Student: How does a nanobody grip a surface where greasy side chains sit among carboxylates? That is the problem posed by this largely helical site on ParE, the toxin of a ParDE toxin-antitoxin system from an unclassified Butyrivibrio.

The target sequence is MNVFEVKATTQAEEQIREIAYHISVTLQAPDAAAAMLDDLDEAFETISKNPERQFLVEEEPWHSEGVRKIKVKNYLVYFWIDIEHAAVQVTGVCYAKRDQKKFLSKMDLH

The starting nanobody is QVQLVESGGGLVQPGGSLRLSCVASGFTYGPRSANWFRQAPGKEREFVAGVYEFVDLTYYADSVKGRFTVSRDDAKNTVYLQMNSLKPEDTGVYYCKRRWSPRGGILWGQGTQVTVSS

The two are predicted to dock like this:
Amino acid sequence: MNVFEVKATTQAEEQIREIAYHISVTLQAPDAAAAMLDDLDEAFETISKNPERQFLVEEEPWHSEGVRKIKVKNYLVYFWIDIEHAAVQVTGVCYAKRDQKKFLSKMDLH
Amino acid sequence: QVQLVESGGGLVQPGGSLRLSCVASGFTYGPRSANWFRQAPGKEREFVAGVYEFVDLTYYADSVKGRFTVSRDDAKNTVYLQMNSLKPEDTGVYYCKRRWSPRGGILWGQGTQVTVSS
Repeated sequence: MNVFEVKATTQAEEQIREIAYHISVTLQAPDAAAAMLDDLDEAFETISKNPERQFLVEEEPWHSEGVRKIKVKNYLVYFWIDIEHAAVQVTGVCYAKRDQKKFLSKMDLH
Repeated sequence: QVQLVESGGGLVQPGGSLRLSCVASGFTYGPRSANWFRQAPGKEREFVAGVYEFVDLTYYADSVKGRFTVSRDDAKNTVYLQMNSLKPEDTGVYYCKRRWSPRGGILWGQGTQVTVSS
């Protein structure tokens, strides 16, 4: 049962492409890239159904903006809930070990 | 009923071309990833090529880069594998793998035989 449509900002889409390209081409592991994309799809379904169950980002202004995160193995997915349009806007996808404060400082919400 | 049906396999000479199709039917949720795998006699199934719909990304095994192209026709719910410059080592059964539902909803087709021989 899908409740919310999952969308992504242009920036988030580029981040997904970059991660997949890095795994498939740079690391020469296209099977691993396919597996990561499957994991990402599973996370998208989770936030499609129960987006409010995911923790808010603690740092301001993201907390007040309603930005939430979900961990997908070694990755974090940032998103917010667009109640008006029954959608979840994915705003960022990155390695969890990256400097998240720096990542958030450059994240587009739209 | 949810189904994946591959077609387009056959016998072809080295250097020839084939176009494989994977038609999905009965899907109420659009597939987000589609992957081609192949299996030669006595070998394990290996990844060939894939596409990820959400960001329109394609990716390939090193052994087929520059020779194979994966594409989609969303209106027909079909994924294609264009195979050019075929070699005997490309011989095998080609399978389509697509995600049908969120959890545990990965489907495989029954496969289509590709034989590259004189």

Tutor: It has to cover nonpolar surface without stranding charged groups away from water. All structures and binding changes here are a computer model's predictions, not observations. Numbering runs sequentially along each chain rather than by an antibody scheme. Each mutant is compared with the reference, the best design so far, initially the starting nanobody.

Student: Binder V55, in CDR2, rests against target E13, I16 and R17, and its backbone hydrogen-bonds to R17. What does V55Q do?

Tutor: It is predicted to be severely damaging, and no reliable pose emerges. A polar amide is probably a poor cover for I16 and the hydrocarbon stems of its charged neighbours.

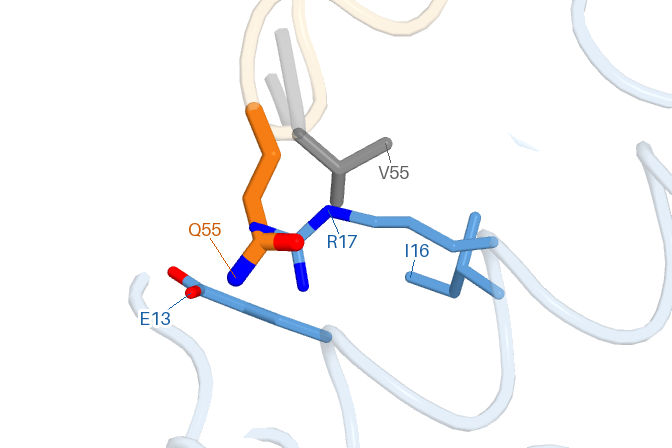
V55Q on the reference pose by target E13, I16 and R17, with the old side chain gray, the new one orange and target residues blue. Each close-up shows one of several predicted models, with close polar atoms joined by dashes; the discussion ignores those that don't recur across predictions.

Student: What about V55A+Y59D? That changes the same valine and a CDR2 tyrosine lying on target A34 and L37.

Tutor: A large predicted loss, with the placement uncertain. Alanine offers less nonpolar surface and aspartate brings charge to a greasy patch, so either could be responsible.

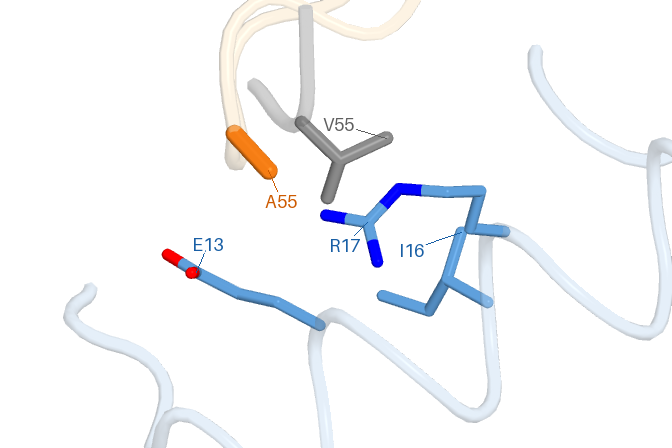
V55A beside target E13, I16 and R17.

Student: Y59K+P102Y replaces that tyrosine along with the CDR3 proline touching target E45. How does it fare?

Tutor: It is predicted to be damaging, and the model cannot settle on a pose. Lysine may cover A34 and L37 poorly, while losing proline may loosen the loop.

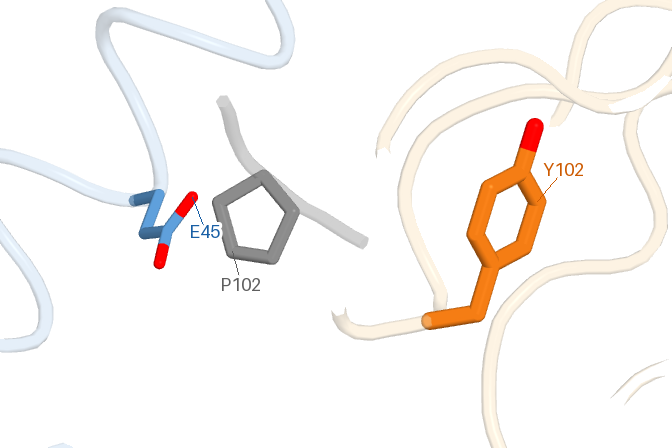
P102Y on the reference pose, near target E45.

Student: Binder F54, in CDR2, nestles among target V6, A8, I16 and F44, while R99, in CDR3, leans on D41. And F54E+R99K?

Tutor: The predicted loss is large, with no dependable structure. Lysine keeps the positive charge, so I suspect the carboxylate placed among hydrophobic residues, though the edits aren't separated.

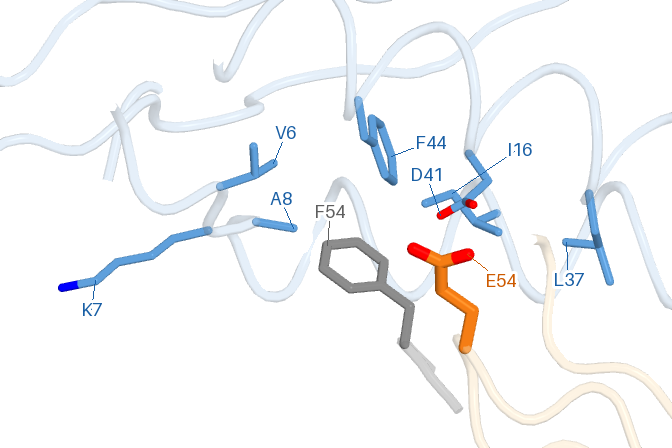
F54E with target V6, A8, I16 and F44.

Student: Binder Y52, also in CDR2, contacts target I16 and L37 and hydrogen-bonds to D41. What if it changes with its neighbour, in Y52L+F54W?

Tutor: That is predicted to be damaging, and the pose is unresolved. Both remain hydrophobic, but leucine cannot hydrogen-bond to D41, and tryptophan may be too bulky at 54.

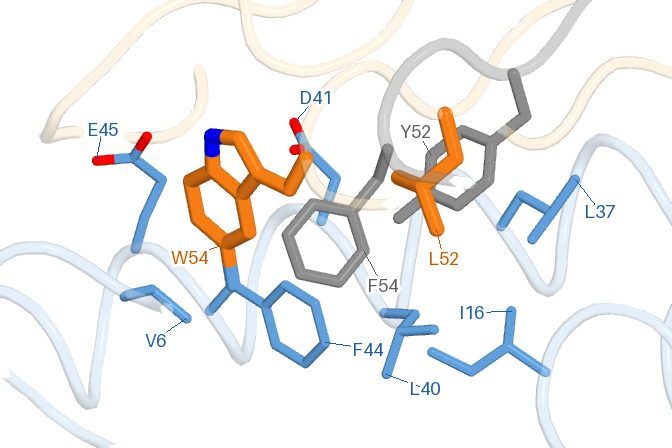
Y52L+F54W among target V6, I16, L37, D41 and F44.

Student: F54A+R99Y revisits the phenylalanine by target F44 and the arginine by D41. What happens?

Tutor: A heavy predicted loss, without a trustworthy pose. Alanine could leave a hollow in the hydrophobic patch, and tyrosine removes a positive charge facing acidic residues.

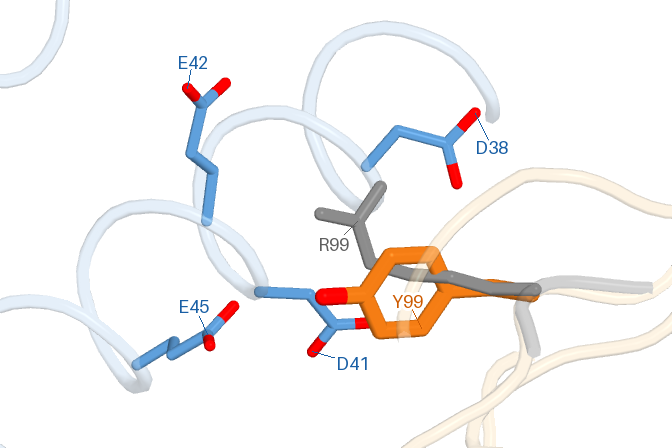
R99Y on the reference pose, near target D38, D41, E42 and E45.

Student: Binder R32, in CDR1, touches target D41, as Y52 does. What comes of R32K+Y52Q?

Tutor: It is predicted to be very damaging, and the binder finds no convincing placement. Charge is conserved at 32, so the missing ring at 52 seems the likelier cause.

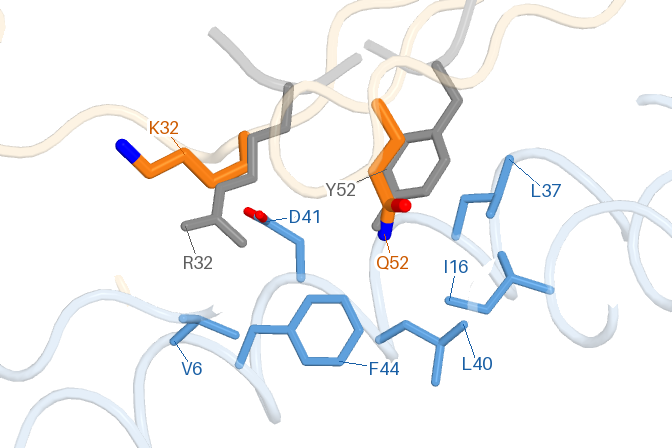
R32K+Y52Q with target I16, L37 and D41.

Student: Y52W+V55L changes the tyrosine and valine that share target I16. What is the verdict?

Tutor: A predicted gain, and this mutant becomes the reference. W52 keeps the tyrosine's contacts, reaches target L40 and F44, and adds a hydrogen bond to the L37 backbone. L55 covers the same residues as valine, without the backbone bond to R17. Binder L57 now meets L37, while F54 leaves I16. Fuller nonpolar packing probably helps, though neither edit can claim the credit alone.

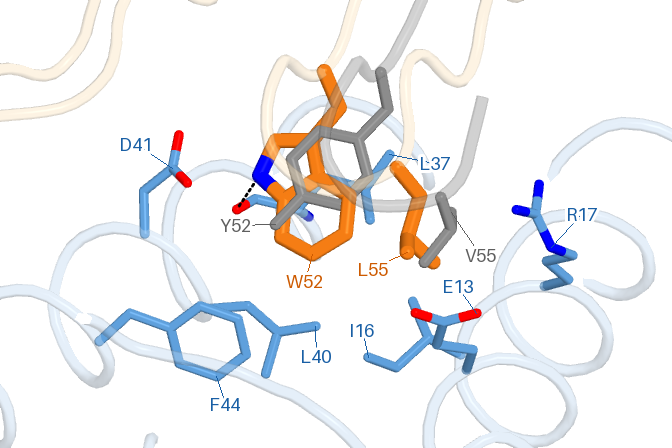
Y52W+V55L against target E13, I16, R17, L37, L40, D41 and F44.

Student: Binder W52 and L57, in CDR2, now both touch target L37. What about W52M+L57K?

Tutor: The predicted loss is large, and no firm pose remains. Methionine lacks the indole's flat face and hydrogen-bond donor, and lysine puts charge beside L37; both may hurt.

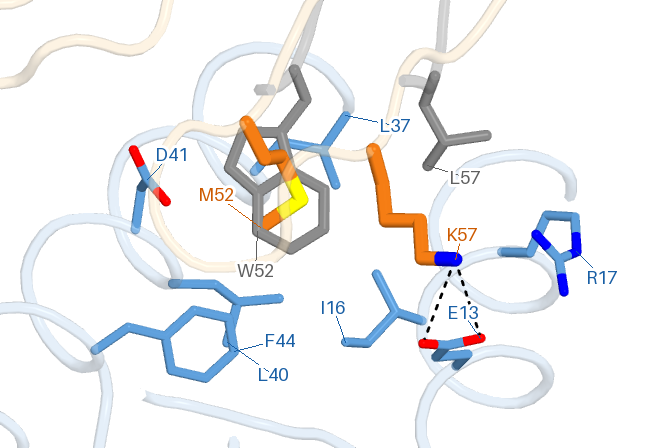
W52M+L57K near target I16, L37, L40, D41 and F44.

Student: Binder Y29, in CDR1, and S101, in CDR3, only graze target E45. Does Y29R+S101A matter?

Tutor: It is predicted to be tolerated, with little change, so the reference stays. Neither new residue holds a lasting contact, which suggests that both sit outside the main interface.

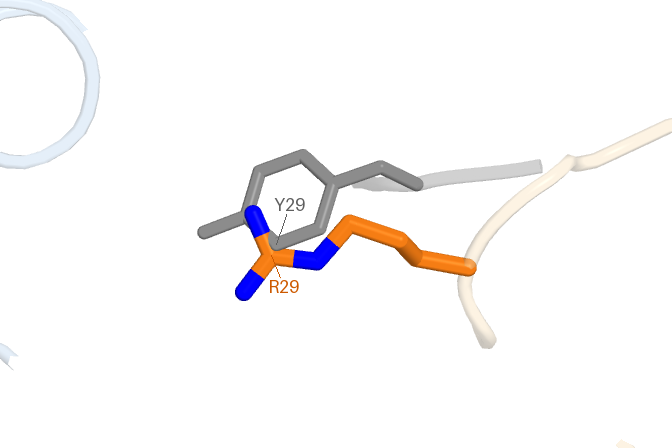
Y29R, with the reference laid onto the new pose and no target residue close enough to draw.

Student: In the reference, binder S33, in CDR1, just brushes target D41, and S101 brushes E45. What does S33N+S101E give?

Tutor: A large predicted gain, and both edits carry forward into a new reference. N33 sits against target D38 and hydrogen-bonds to it and to the A34 backbone, while L55 regains the backbone bond to R17. E101 has no persistent contact, so the asparagine's longer reach is the likelier explanation, though it isn't isolated.

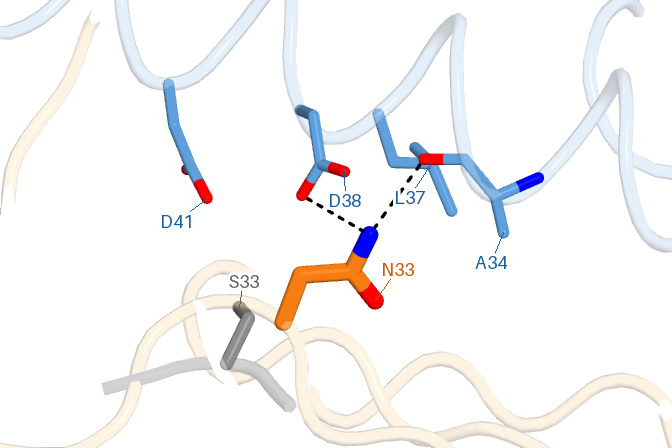
S33N with target A34, L37, D38 and D41.

Student: Binder Y59 still lies on target A34 and L37. What about Y59R alone?

Tutor: It is predicted to be highly damaging. The binder shifts pose, and arginine touches A34 and forms a salt bridge with D38 but leaves L37. The ion pair apparently cannot replace the ring's packing.

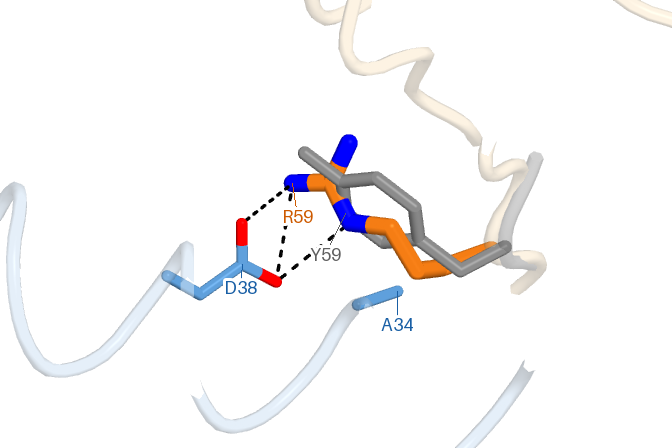
Y59R near target A34 and D38, with the reference laid onto the new pose.

Student: And Y59K by itself, at that same contact with A34 and L37?

Tutor: Another large predicted loss, this time without a credible pose. Aspartate, arginine and lysine have all appeared here in losing mutants, suggesting that the patch prefers an uncharged ring.

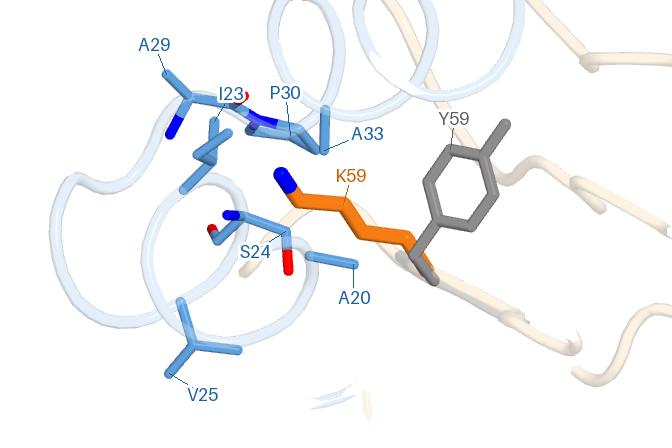
Y59K on the reference pose, near target A20, S24, P30 and A33.

Student: Binder L55 covers target E13, I16 and R17, and R103, in CDR3, forms a salt bridge with E42. How does L55R+R103Y do?

Tutor: The predicted loss is severe. R55 pairs with E13 but abandons I16 and R17, Y103 only skims E42 and T46, and binder D62 loses a hydrogen bond to target Q28. As with glutamine at 55, poorer nonpolar cover may matter, but so may the broken E42 bridge.

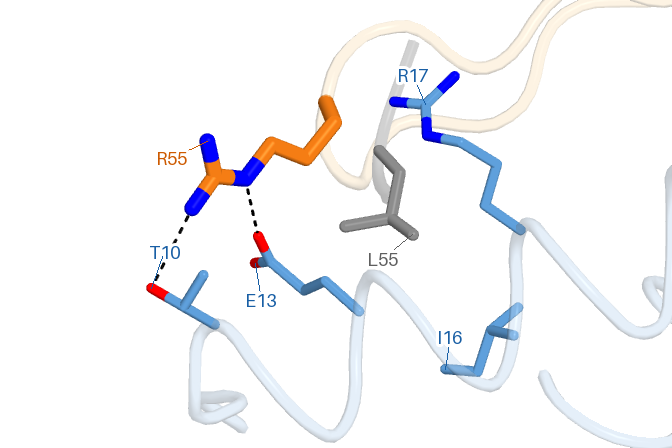
L55R with target T10, E13, I16 and R17.

Student: Binder R32 now touches target D41 and bridges to E45, while R99 rests on D38. What about R32G+R99L?

Tutor: It is predicted to be damaging. G32 hardly reaches D41 and the E45 bridge disappears. L99 still touches D38, but N33 no longer packs there. Removing positive charge probably weakens the match to this acidic helix.

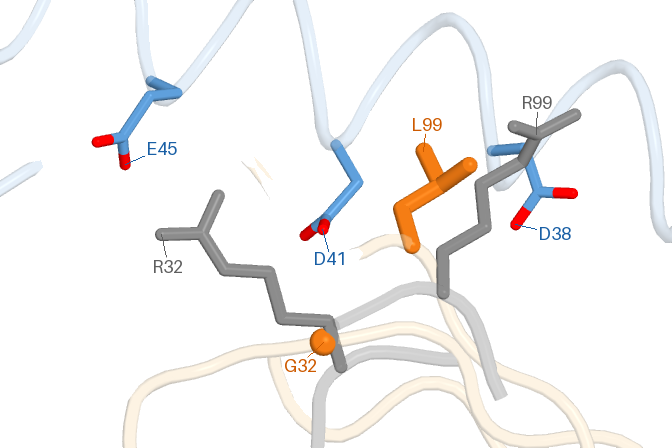
R32G+R99L facing target D38, D41 and E45.

Student: Binder N33 hydrogen-bonds to target D38 and the A34 backbone. What follows from N33F?

Tutor: A predicted loss. The ring lies against D38 and D41 but cannot make those hydrogen bonds, which is the likely cost. Binder R99 gains a salt bridge with E42, while D62 loses its bond to Q28.

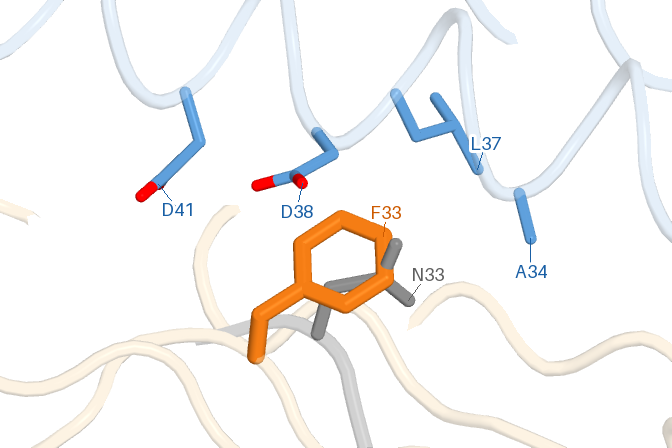
N33F with target A34, L37, D38 and D41.

Student: Binder P31, in CDR1, has no stable contact with the target. What does P31L do?

Tutor: It is predicted to be advantageous and becomes the reference. L31 makes no stable contact either, so the contacts don't explain the gain.

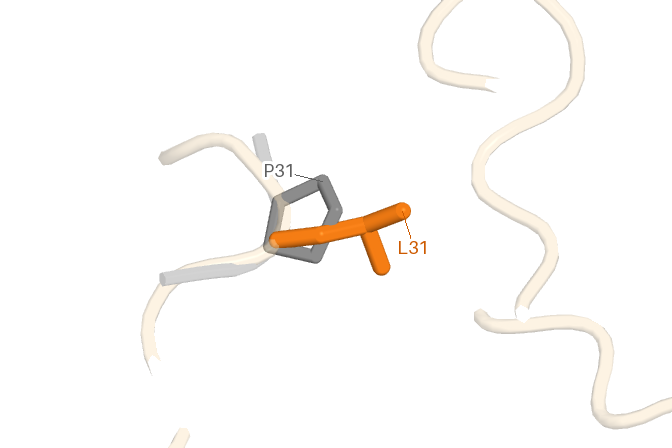
P31L, with no target residue close enough to draw.

Student: Which design is best overall?

Tutor: The one carrying P31L+S33N+Y52W+V55L+S101E, a large predicted gain over the start, with a confidently modelled interface.

Its sequence is QVQLVESGGGLVQPGGSLRLSCVASGFTYGLRNANWFRQAPGKEREFVAGVWEFLDLTYYADSVKGRFTVSRDDAKNTVYLQMNSLKPEDTGVYYCKRRWEPRGGILWGQGTQVTVSS

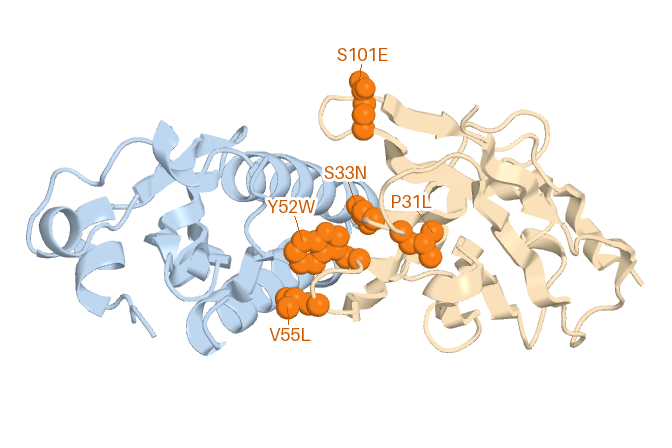
The final complex, with the target pale blue, the binder pale orange and side chains that differ from the start as orange spheres.

Student: So what does this target want from a binder?

Tutor: The predictions favor a hydrophobic CDR2 bordered by polar and positive groups. At binder 52, they favor an aromatic hydrogen-bond donor, with tryptophan covering target I16, L37, L40 and F44 while bonding to D41. F54 lies over V6, A8 and F44, a branched aliphatic residue at 55 covers I16, and L57 and Y59 share L37. Framework F47 adds contact with P30 and D31.

Along the acidic helix, they favor asparagine at binder 33 for target D38 and the A34 backbone, with K97 and R99 pairing with D38, R103 with E42 and R32 with E45. They disfavor charge at 55 or 59, even when a salt bridge forms, and a phenyl ring at 33. Losing the rings at 52 or 54, adding charge at 57 or removing the arginines also looks costly, though that evidence comes only from paired edits.